Scientist: Which surface of the target, an antibiotic biosynthesis monooxygenase from Actinomycetes, does this antibody Fv cover? Here are the sequences.

Target: MSVRIVLEMRVLDSCEPADFLREWDNVSKAVATFSGNLGQALGRSLLDDRIFFVTSDWIDEPSFRAFETSERQDELTAGLRSLRASARMNVQQILIEHKGDRP

Starting design: VH: QVQLQQSGAELVKPGASVKLSCKASGYTLTKQIIYWVKQRPGQGLEWIGEIFFYNERTNFNEKFKSKATLTVDKSSSTAYMQLSSLTSEDSAVYYCTRNYFLRYWGQGTLVTVSA VL: DIQMTQSPASLSVSVGETVTITCRASENTYDAGAWYQQKQGKSPQLLVYANTPLGDGVPSRFSGSGSGTQYSLKINSLQSEDFGSYYCQHWYNNFYTFGGGTKLEIK

Here is the predicted structure of the unmutated complex.
């Protein structure tokens, strides 16, 4: 079963939003090359503009864990981790998913 | 394989300062994070803090924020920890580690604070 | 702020026995559990990360498990080289917390 990672991040007050977005975009493109990755999205909270949410979908939990524990993941994400004040992660097993019919 | 080489044992007097080093070899540290851990004799492990080589930002366990200062020298791939105003409570082995899961550990540096 | 309760504090067991060490976190978080072995006079070595994967070169007689607030390390068919201290570790919100440790002694 596919899994979804939801990562809530609060960006440092000293960090320009454009710098954070550029770093995330670079990281996300690299993550997309990992086996089993199905894609990422970055959203900004409509309630607090320093809070960002990442969703990252993976074909199964082992594929996500292989990425999560890799040396390359550690290297790729260090820059992003240096720009955030806090982070909170939730890992979900996708049980039901429907796409809308009207794009 | 990443190897972390720490400086040798220190015997120091109360009130002094000491600067410990942690040199990485076999790996480029420009995007790395070095973590520091304290272990008092016969006791457990305690996270002190971390430093990012990328932008030299630090995060600390609040308990150690006034005790420890973390720095890096990018040209030598070396991280440093300075401990100030030493007391007997600072006598411990200090480790540097690397990786998000604290996968790679230096050999430790024994600091003994004795009058 | 996460509190870690590790049990037991010590064990005295024979070669060939199976042992389980347990760590309980005060908050339910994801995949932040790790286990370390420390032999006397040596630095800690990673055994298990992210609850289940084994570290490099770790024998398959070691296994990690857990979900929610409880994490366990199991050692099947204990060998003489397995004695030492064991620590759980939890990561949450850029903070690393270690359990109090378990001293494993071989009878």
């Amino acid at each position: 079963m596919s899994v979804r990672i939801v990562l809530e991040m609060r960006v440092l007050d000293s960090c320009e939003p454009a710098d954070f977005l550029r770093e995330w975009d670079n990281v996300s493109k690299a993550v997309a090359t990992f086996s089993g990755n199905l894609g990422q999205a970055l959203g900004r909270s409509l309630l607090d503009d320093r809070i960002f949410f990442v969703t990252s979908d993976w074909i199964d939990e082992p594929s996500f864990r292989a990425f999560e524990t890799s040396e390359r993941q550690d290297e790729l994400t260090a820059g992003l981790r240096s720009l955030r004040a806090s982070a909170r992660m939730n890992v979900q097993q996708i049980l039901i998913e429907h796409k809308g019919d009207r794009p | 394989q990443v190897q972390l080489q720490q400086s040798g044992a220190e015997l120091v007097k109360p009130g002094a300062s000491v600067k410990l080093s942690c040199k990485a070899s076999g790996y480029t540290l420009t995007k790395q994070i070095i973590y520091w851990v304290k272990q008092r004799p016969g006791q457990g492990l305690e996270w002190i803090g971390e430093i990012f080589f990328y932008n030299e930002r630090t995060n600390f366990n609040e308990k150690f924020k006034s005790k420890a200062t973390l720095t890096v020298d990018k040209s030598s791939s070396t991280a440093y920890m300075q401990l100030s105003s030493l007391t007997s409570e600072d006598s411990a082995v200090y480790y540097c580690t690397r990786n998000y899961f604290l996968r790679y550990w230096g050999q430790g540096t024994l600091v003994t604070v004795s009058a | 702020d996460i509190q870690m309760t590790q049990s037991p504090a010590s064990l005295s067991v024979s070669v060939g026995e199976t042992v389980t060490i347990t760590c309980r976190a005060s908050e339910n978080t994801y995949d932040a559990g790790a286990w370390y072995q420390q032999k006397q006079g040596k630095s800690p070595q990673l055994l298990v990360y992210a609850n289940t994967p084994l570290g490099d070169g770790v024998p398959s007689r070691f296994s990690g498990s857990g979900s929610g607030t409880q994490y366990s390390l199991k050692i099947n068919s204990l060998q003489s080289e397995d004695f030492g201290s064991y620590y759980c570790q939890h990561w949450y919100n850029n903070f690393y917390t270690f359990g109090g440790g378990t001293k494993l002694e071989i009878k």

Colleague: It covers a helical stretch from Arg65 to Leu83, the strand just beyond, and a loop at Leu12. The heavy chain takes most of the helical surface, while the light chain reaches its beginning and the strand. Numbering is sequential along each chain, and residues not marked heavy or light are the target's. Every structure and outcome here comes from computation, with nothing measured in an assay.

Scientist: What does heavy arginine 57 to tyrosine do, in CDR-H2?

Colleague: Predicted affinity falls sharply. Heavy Arg57 lies against Leu12 and hydrogen-bonds to the backbone of Ser82 and Arg84. The mutant cannot be placed reliably, but a rigid ring is probably a poor substitute for a long, flexible hydrogen-bond donor.

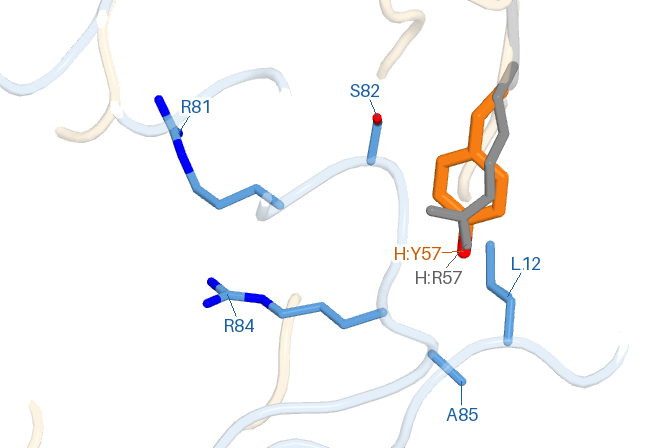
Heavy arginine 57 to tyrosine near Leu12, Ser82 and Arg84, with the old side chain gray, the new one orange and target residues blue. Throughout, dashed lines are the polar contacts of just the one model drawn; the description keeps to bonds found in a majority of the models.

Scientist: And light asparagine 93 to methionine, in CDR-L3?

Colleague: That is predicted to be neutral. Methionine keeps the contact with Ser86 but loses the hydrogen bond to the Ala87 backbone, while light Tyr30 gains contact with Met89. The changes may offset each other, and the starting design remains the working design.

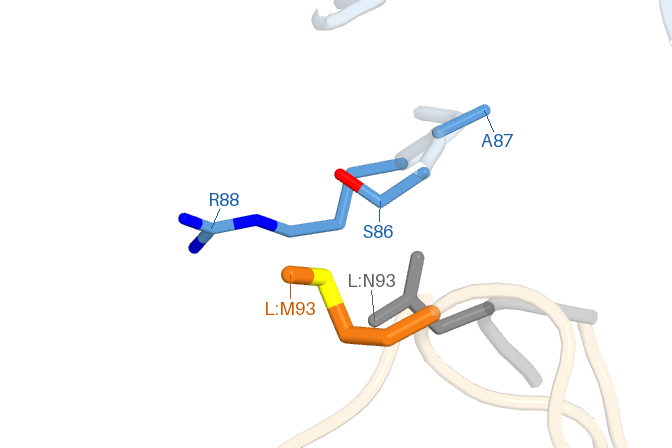
Light asparagine 93 to methionine beside Ser86 and Ala87.

Scientist: What about heavy tyrosine 100 to asparagine, in CDR-H3?

Colleague: This mutant is predicted to bind more tightly and becomes the working design. The tyrosine holds Asp74 through its own backbone. Asparagine keeps that hydrogen bond, adds one to Gln73 and rests against Arg81, so a compact amide seems to suit this polar patch better.

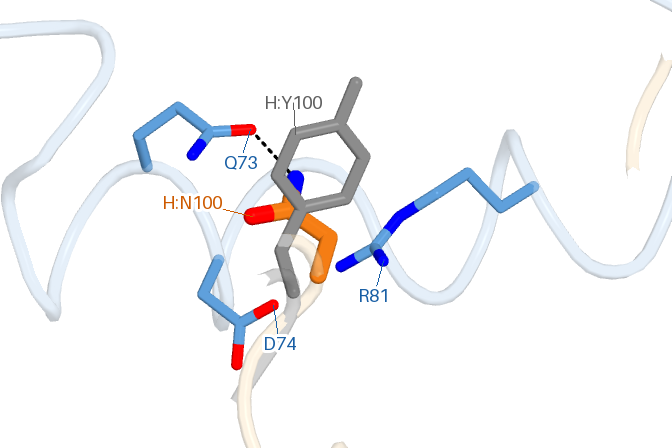
Heavy tyrosine 100 to asparagine among Gln73, Asp74 and Arg81.

Scientist: Next door, how does heavy phenylalanine 101 to serine fare?

Colleague: It is predicted to be strongly deleterious. The ring lies against Glu68 in the working design, and the mutant has no dependable placement. Serine is presumably too small and polar to cover that part of the helix.

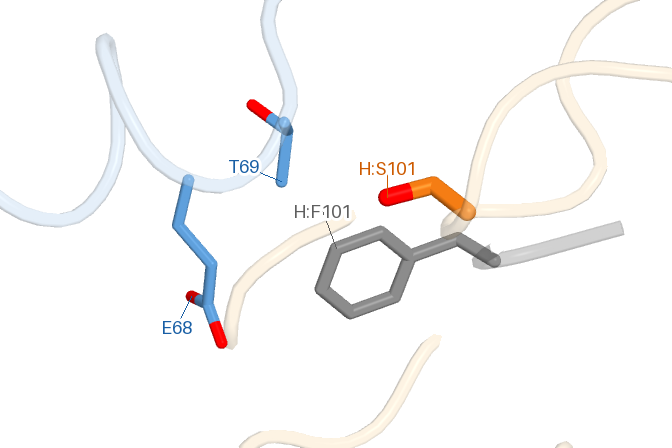
Heavy phenylalanine 101 to serine by Glu68 and Thr69.

Scientist: Suppose the edit is heavy arginine 57 to glutamate.

Colleague: Predicted affinity falls steeply, and the complex is too uncertain to read. In the working design, the arginine's steady contact is with Leu12. Glutamate is shorter and oppositely charged, and since tyrosine also fares badly, the site probably favors arginine's reach and positive charge.

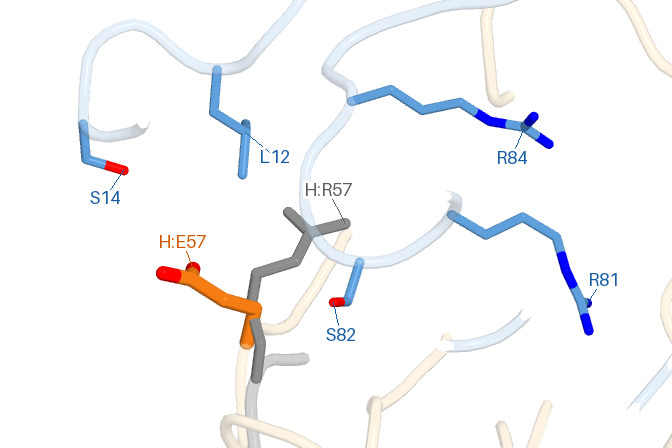
Heavy arginine 57 to glutamate near Leu12, Ser14, Ser82 and Arg84.

Scientist: What happens with light leucine 54 to lysine, in CDR-L2?

Colleague: Predicted affinity holds about level, and the edit is left behind. Neither side chain touches the target consistently. Nearby, light Tyr49 gains contact and a hydrogen bond with Glu68, without apparent benefit.

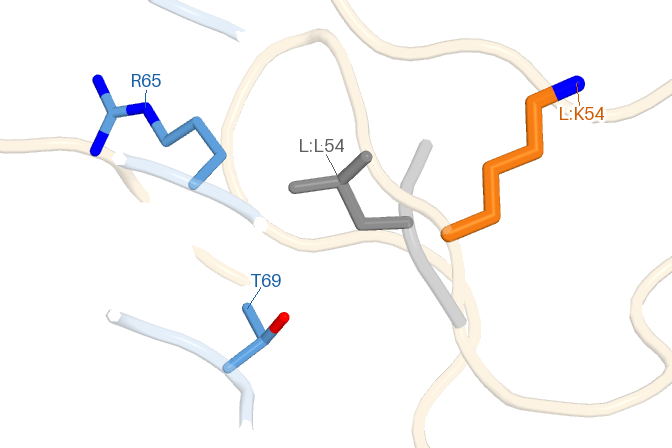
Light leucine 54 to lysine, with Arg65 and Thr69.

Scientist: And heavy isoleucine 33 to valine, in CDR-H1?

Colleague: Predicted affinity rises, so valine joins heavy Asn100 in the working design. Isoleucine presses against Ala78 and Arg81, whereas valine only grazes them, and heavy Arg57 recovers its hydrogen bond to the Arg84 backbone. Trimming a carbon may let neighboring residues settle better against the target.

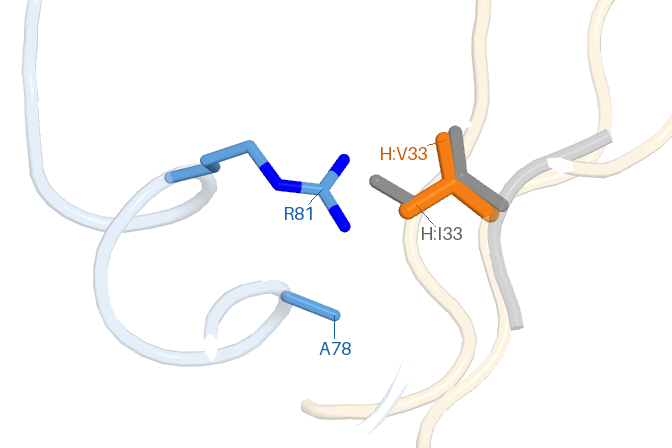
Heavy isoleucine 33 to valine opposite Ala78 and Arg81.

Scientist: Over in CDR-L1, what does light aspartate 31 to tyrosine do?

Colleague: The edit is predicted to be neutral and is not kept. Aspartate forms a salt bridge with Arg65, while tyrosine finds no lasting partner. That bridge apparently adds little, as is common for charge pairs exposed to water.

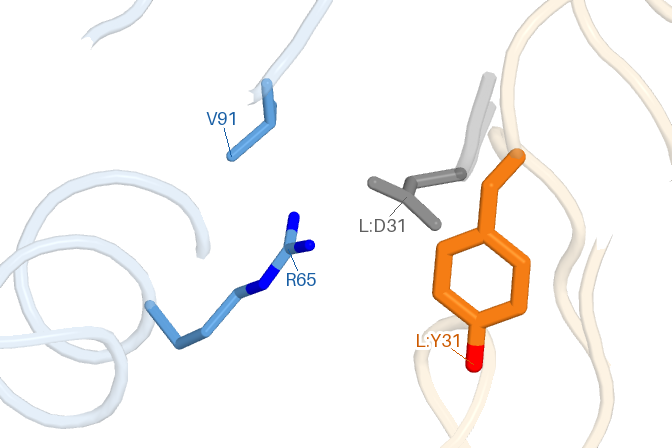
Light aspartate 31 to tyrosine, with Arg65 and Val91.

Scientist: And its neighbor, light tyrosine 30 to aspartate?

Colleague: The mutant is predicted to bind about as tightly, so the tyrosine stays. Its ring lies over Met89 and Asn90. Aspartate instead touches Asn90 and Val91, hydrogen-bonding to the former and to the backbone of the latter, which looks like an even trade of packing for polar bonds.

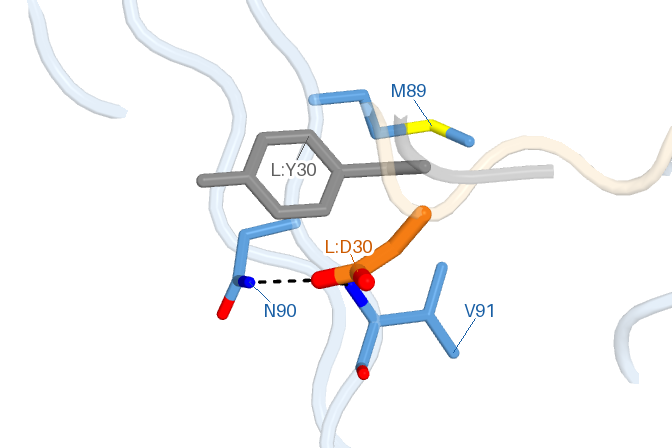
Light tyrosine 30 to aspartate along Met89, Asn90 and Val91.

Scientist: How about heavy asparagine 55 to leucine, in CDR-H2?

Colleague: It is predicted to bind more weakly. Asparagine hydrogen-bonds to Ser82, whereas leucine merely brushes Leu83, and heavy Asn100 loses contact with Arg81. Leucine is similar in size but has no polar side-chain atoms, so the missing hydrogen bond is a likely cause.

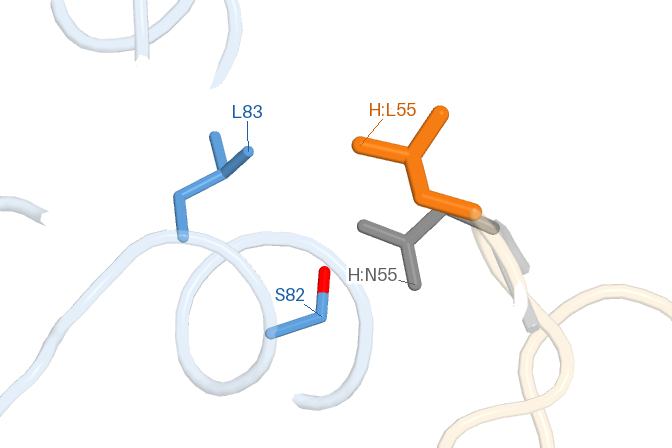
Heavy asparagine 55 to leucine beside Ser82 and Leu83.

Scientist: In the same loop, what comes of heavy phenylalanine 52 to arginine?

Colleague: Predicted affinity falls a long way. The ring sits against Arg81 and Ser82, and no trustworthy arrangement emerges for the mutant. Arginine removes a broad nonpolar face and may also bring like charges together at Arg81.

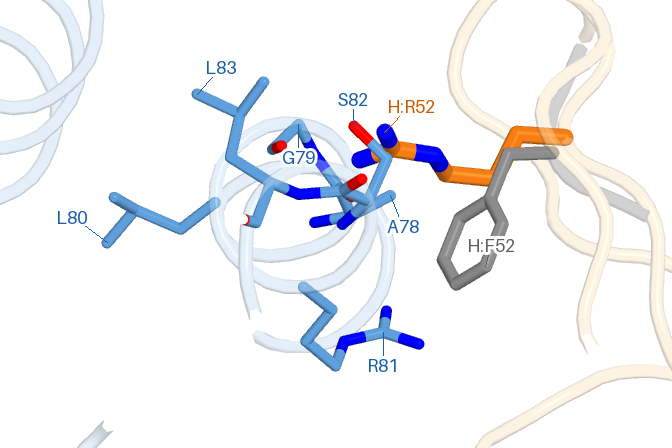
Heavy phenylalanine 52 to arginine, laid onto the earlier design's pose, near Ala78, Arg81 and Ser82.

Scientist: And heavy phenylalanine 52 to leucine?

Colleague: This too is predicted to be strongly deleterious, with the placement again uncertain. Leucine is uncharged, so repulsion cannot explain both results. The common loss is the flat aromatic ring, which probably fits against Arg81 and Ser82 better than a branched nonpolar chain can.

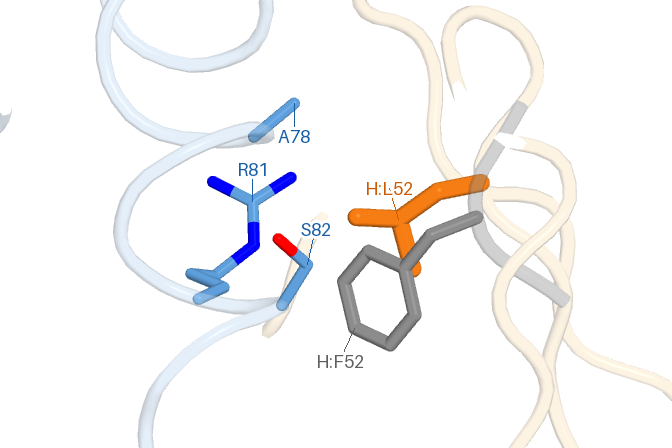
Heavy phenylalanine 52 to leucine near Ala78, Arg81 and Ser82.

Scientist: What does light asparagine 93 to glycine give?

Colleague: Predicted affinity is essentially unchanged, and the working design stands. The Ser86 contact goes, but glycine hydrogen-bonds to the Ala87 backbone through its own backbone. The asparagine side chain therefore seems dispensable.

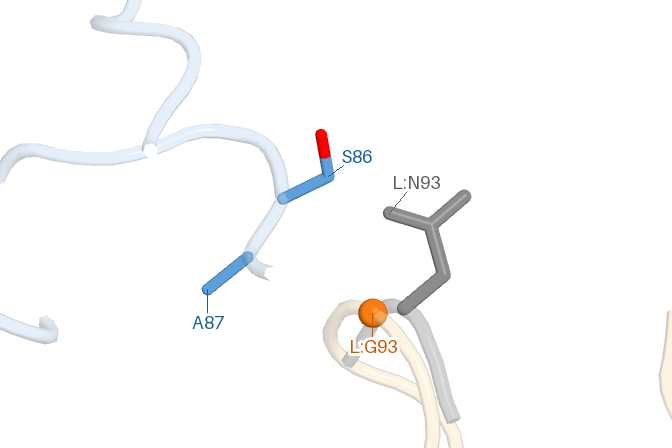
Light asparagine 93 to glycine beside Ser86 and Ala87.

Scientist: And light asparagine 93 to valine?

Colleague: Here predicted affinity falls. Valine loses the Ser86 contact and the Ala87 bond, only skimming Arg84 and Ala87. Farther off, heavy Tyr35 loses its hydrogen bond to Arg81, and heavy Asn100 lets go of Gln73 and Arg81, bonding to the Ser70 backbone instead. Since methionine and glycine are tolerated, valine's branching close to the backbone may be what shifts the interface.

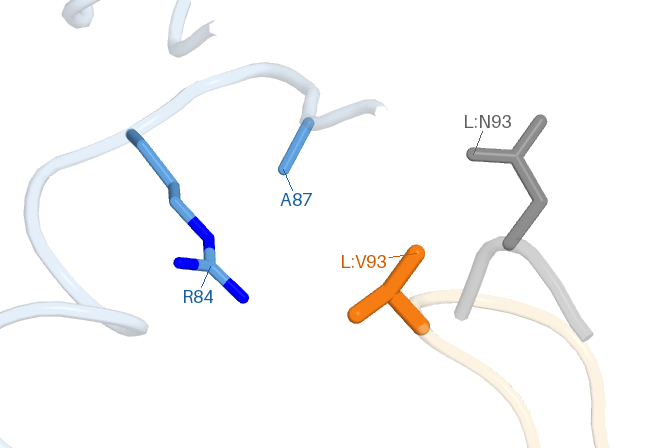
Light asparagine 93 to valine near Arg84 and Ala87, with the old binder laid onto the new pose.

Scientist: What about light aspartate 31 to histidine?

Colleague: It is predicted to be neutral, so aspartate remains. Histidine exchanges the Arg65 salt bridge for a hydrogen bond to Glu68 and contact with Met89. Together with the tyrosine mutant, this suggests a permissive position.

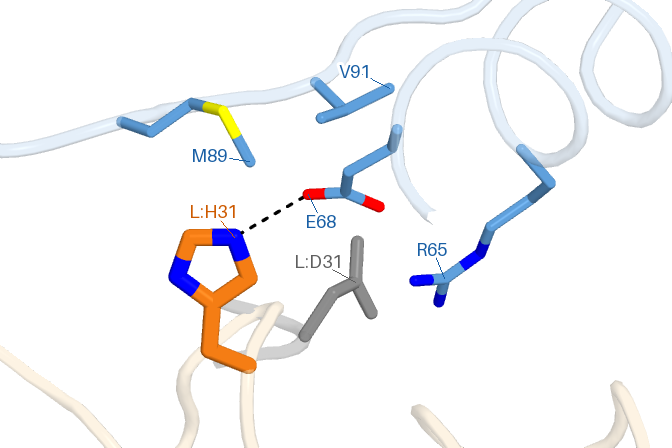
Light aspartate 31 to histidine among Arg65, Glu68 and Met89.

Scientist: And heavy glutamine 32 to leucine, in CDR-H1?

Colleague: That is predicted to be beneficial, and it enters the working design. Neither residue makes sustained contact with the target, so the contacts do not explain the gain. An effect on the loop's shape is possible, but only a guess.

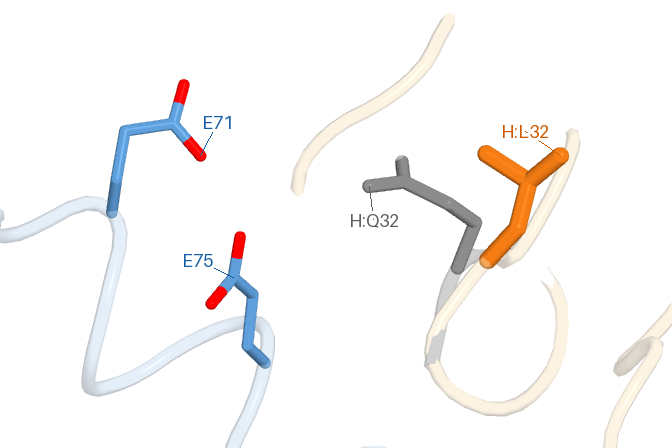
Heavy glutamine 32 to leucine, with Glu71 and Glu75.

Scientist: Which design comes out best overall?

Colleague: The one carrying heavy Leu32, heavy Val33 and heavy Asn100. It is predicted to bind far more tightly than the start, with a confidently modelled interface.

Final design: VH: QVQLQQSGAELVKPGASVKLSCKASGYTLTKLVIYWVKQRPGQGLEWIGEIFFYNERTNFNEKFKSKATLTVDKSSSTAYMQLSSLTSEDSAVYYCTRNNFLRYWGQGTLVTVSA VL: DIQMTQSPASLSVSVGETVTITCRASENTYDAGAWYQQKQGKSPQLLVYANTPLGDGVPSRFSGSGSGTQYSLKINSLQSEDFGSYYCQHWYNNFYTFGGGTKLEIK

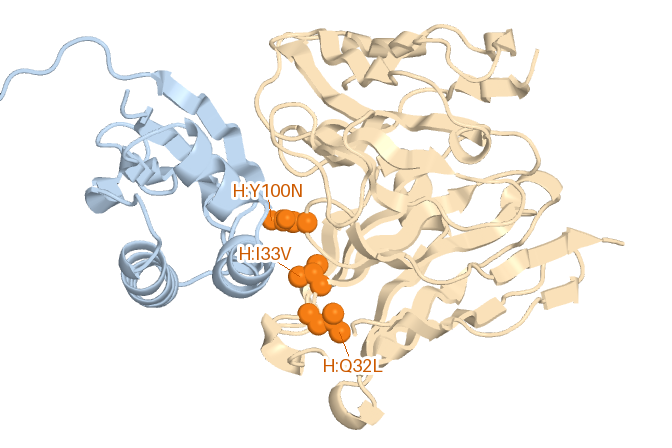
The whole final complex, with the target pale blue, the binder pale orange and the side chains that differ from the start as orange spheres.

Scientist: So what does this target want from a binder?

Colleague: The predictions favor a heavy-chain grip on the helical surface. That means aromatic rings at heavy 52, against Arg81 and Ser82, and at heavy 101, against Glu68 and Thr69. It also means arginine at heavy 57, reaching Leu12 and, in the final design, Ser14. Small amides suit heavy 55, bonding to Ser82, and heavy 100, bonding to Gln73. Valine is preferred to isoleucine at heavy 33, and leucine to glutamine at heavy 32.

Around these, heavy Tyr35 bonds to Arg81, heavy Arg98 and heavy Tyr104 hold Glu71, and heavy Tyr27 and heavy Lys31 touch Glu75, though no edit tests them. Light 30, 31 and 54 tolerate the edits tried, without predicted gain. The predictions argue against removing the rings at heavy 52 or 101, replacing heavy Arg57, making heavy 55 nonpolar, or putting a branched side chain such as valine at light 93.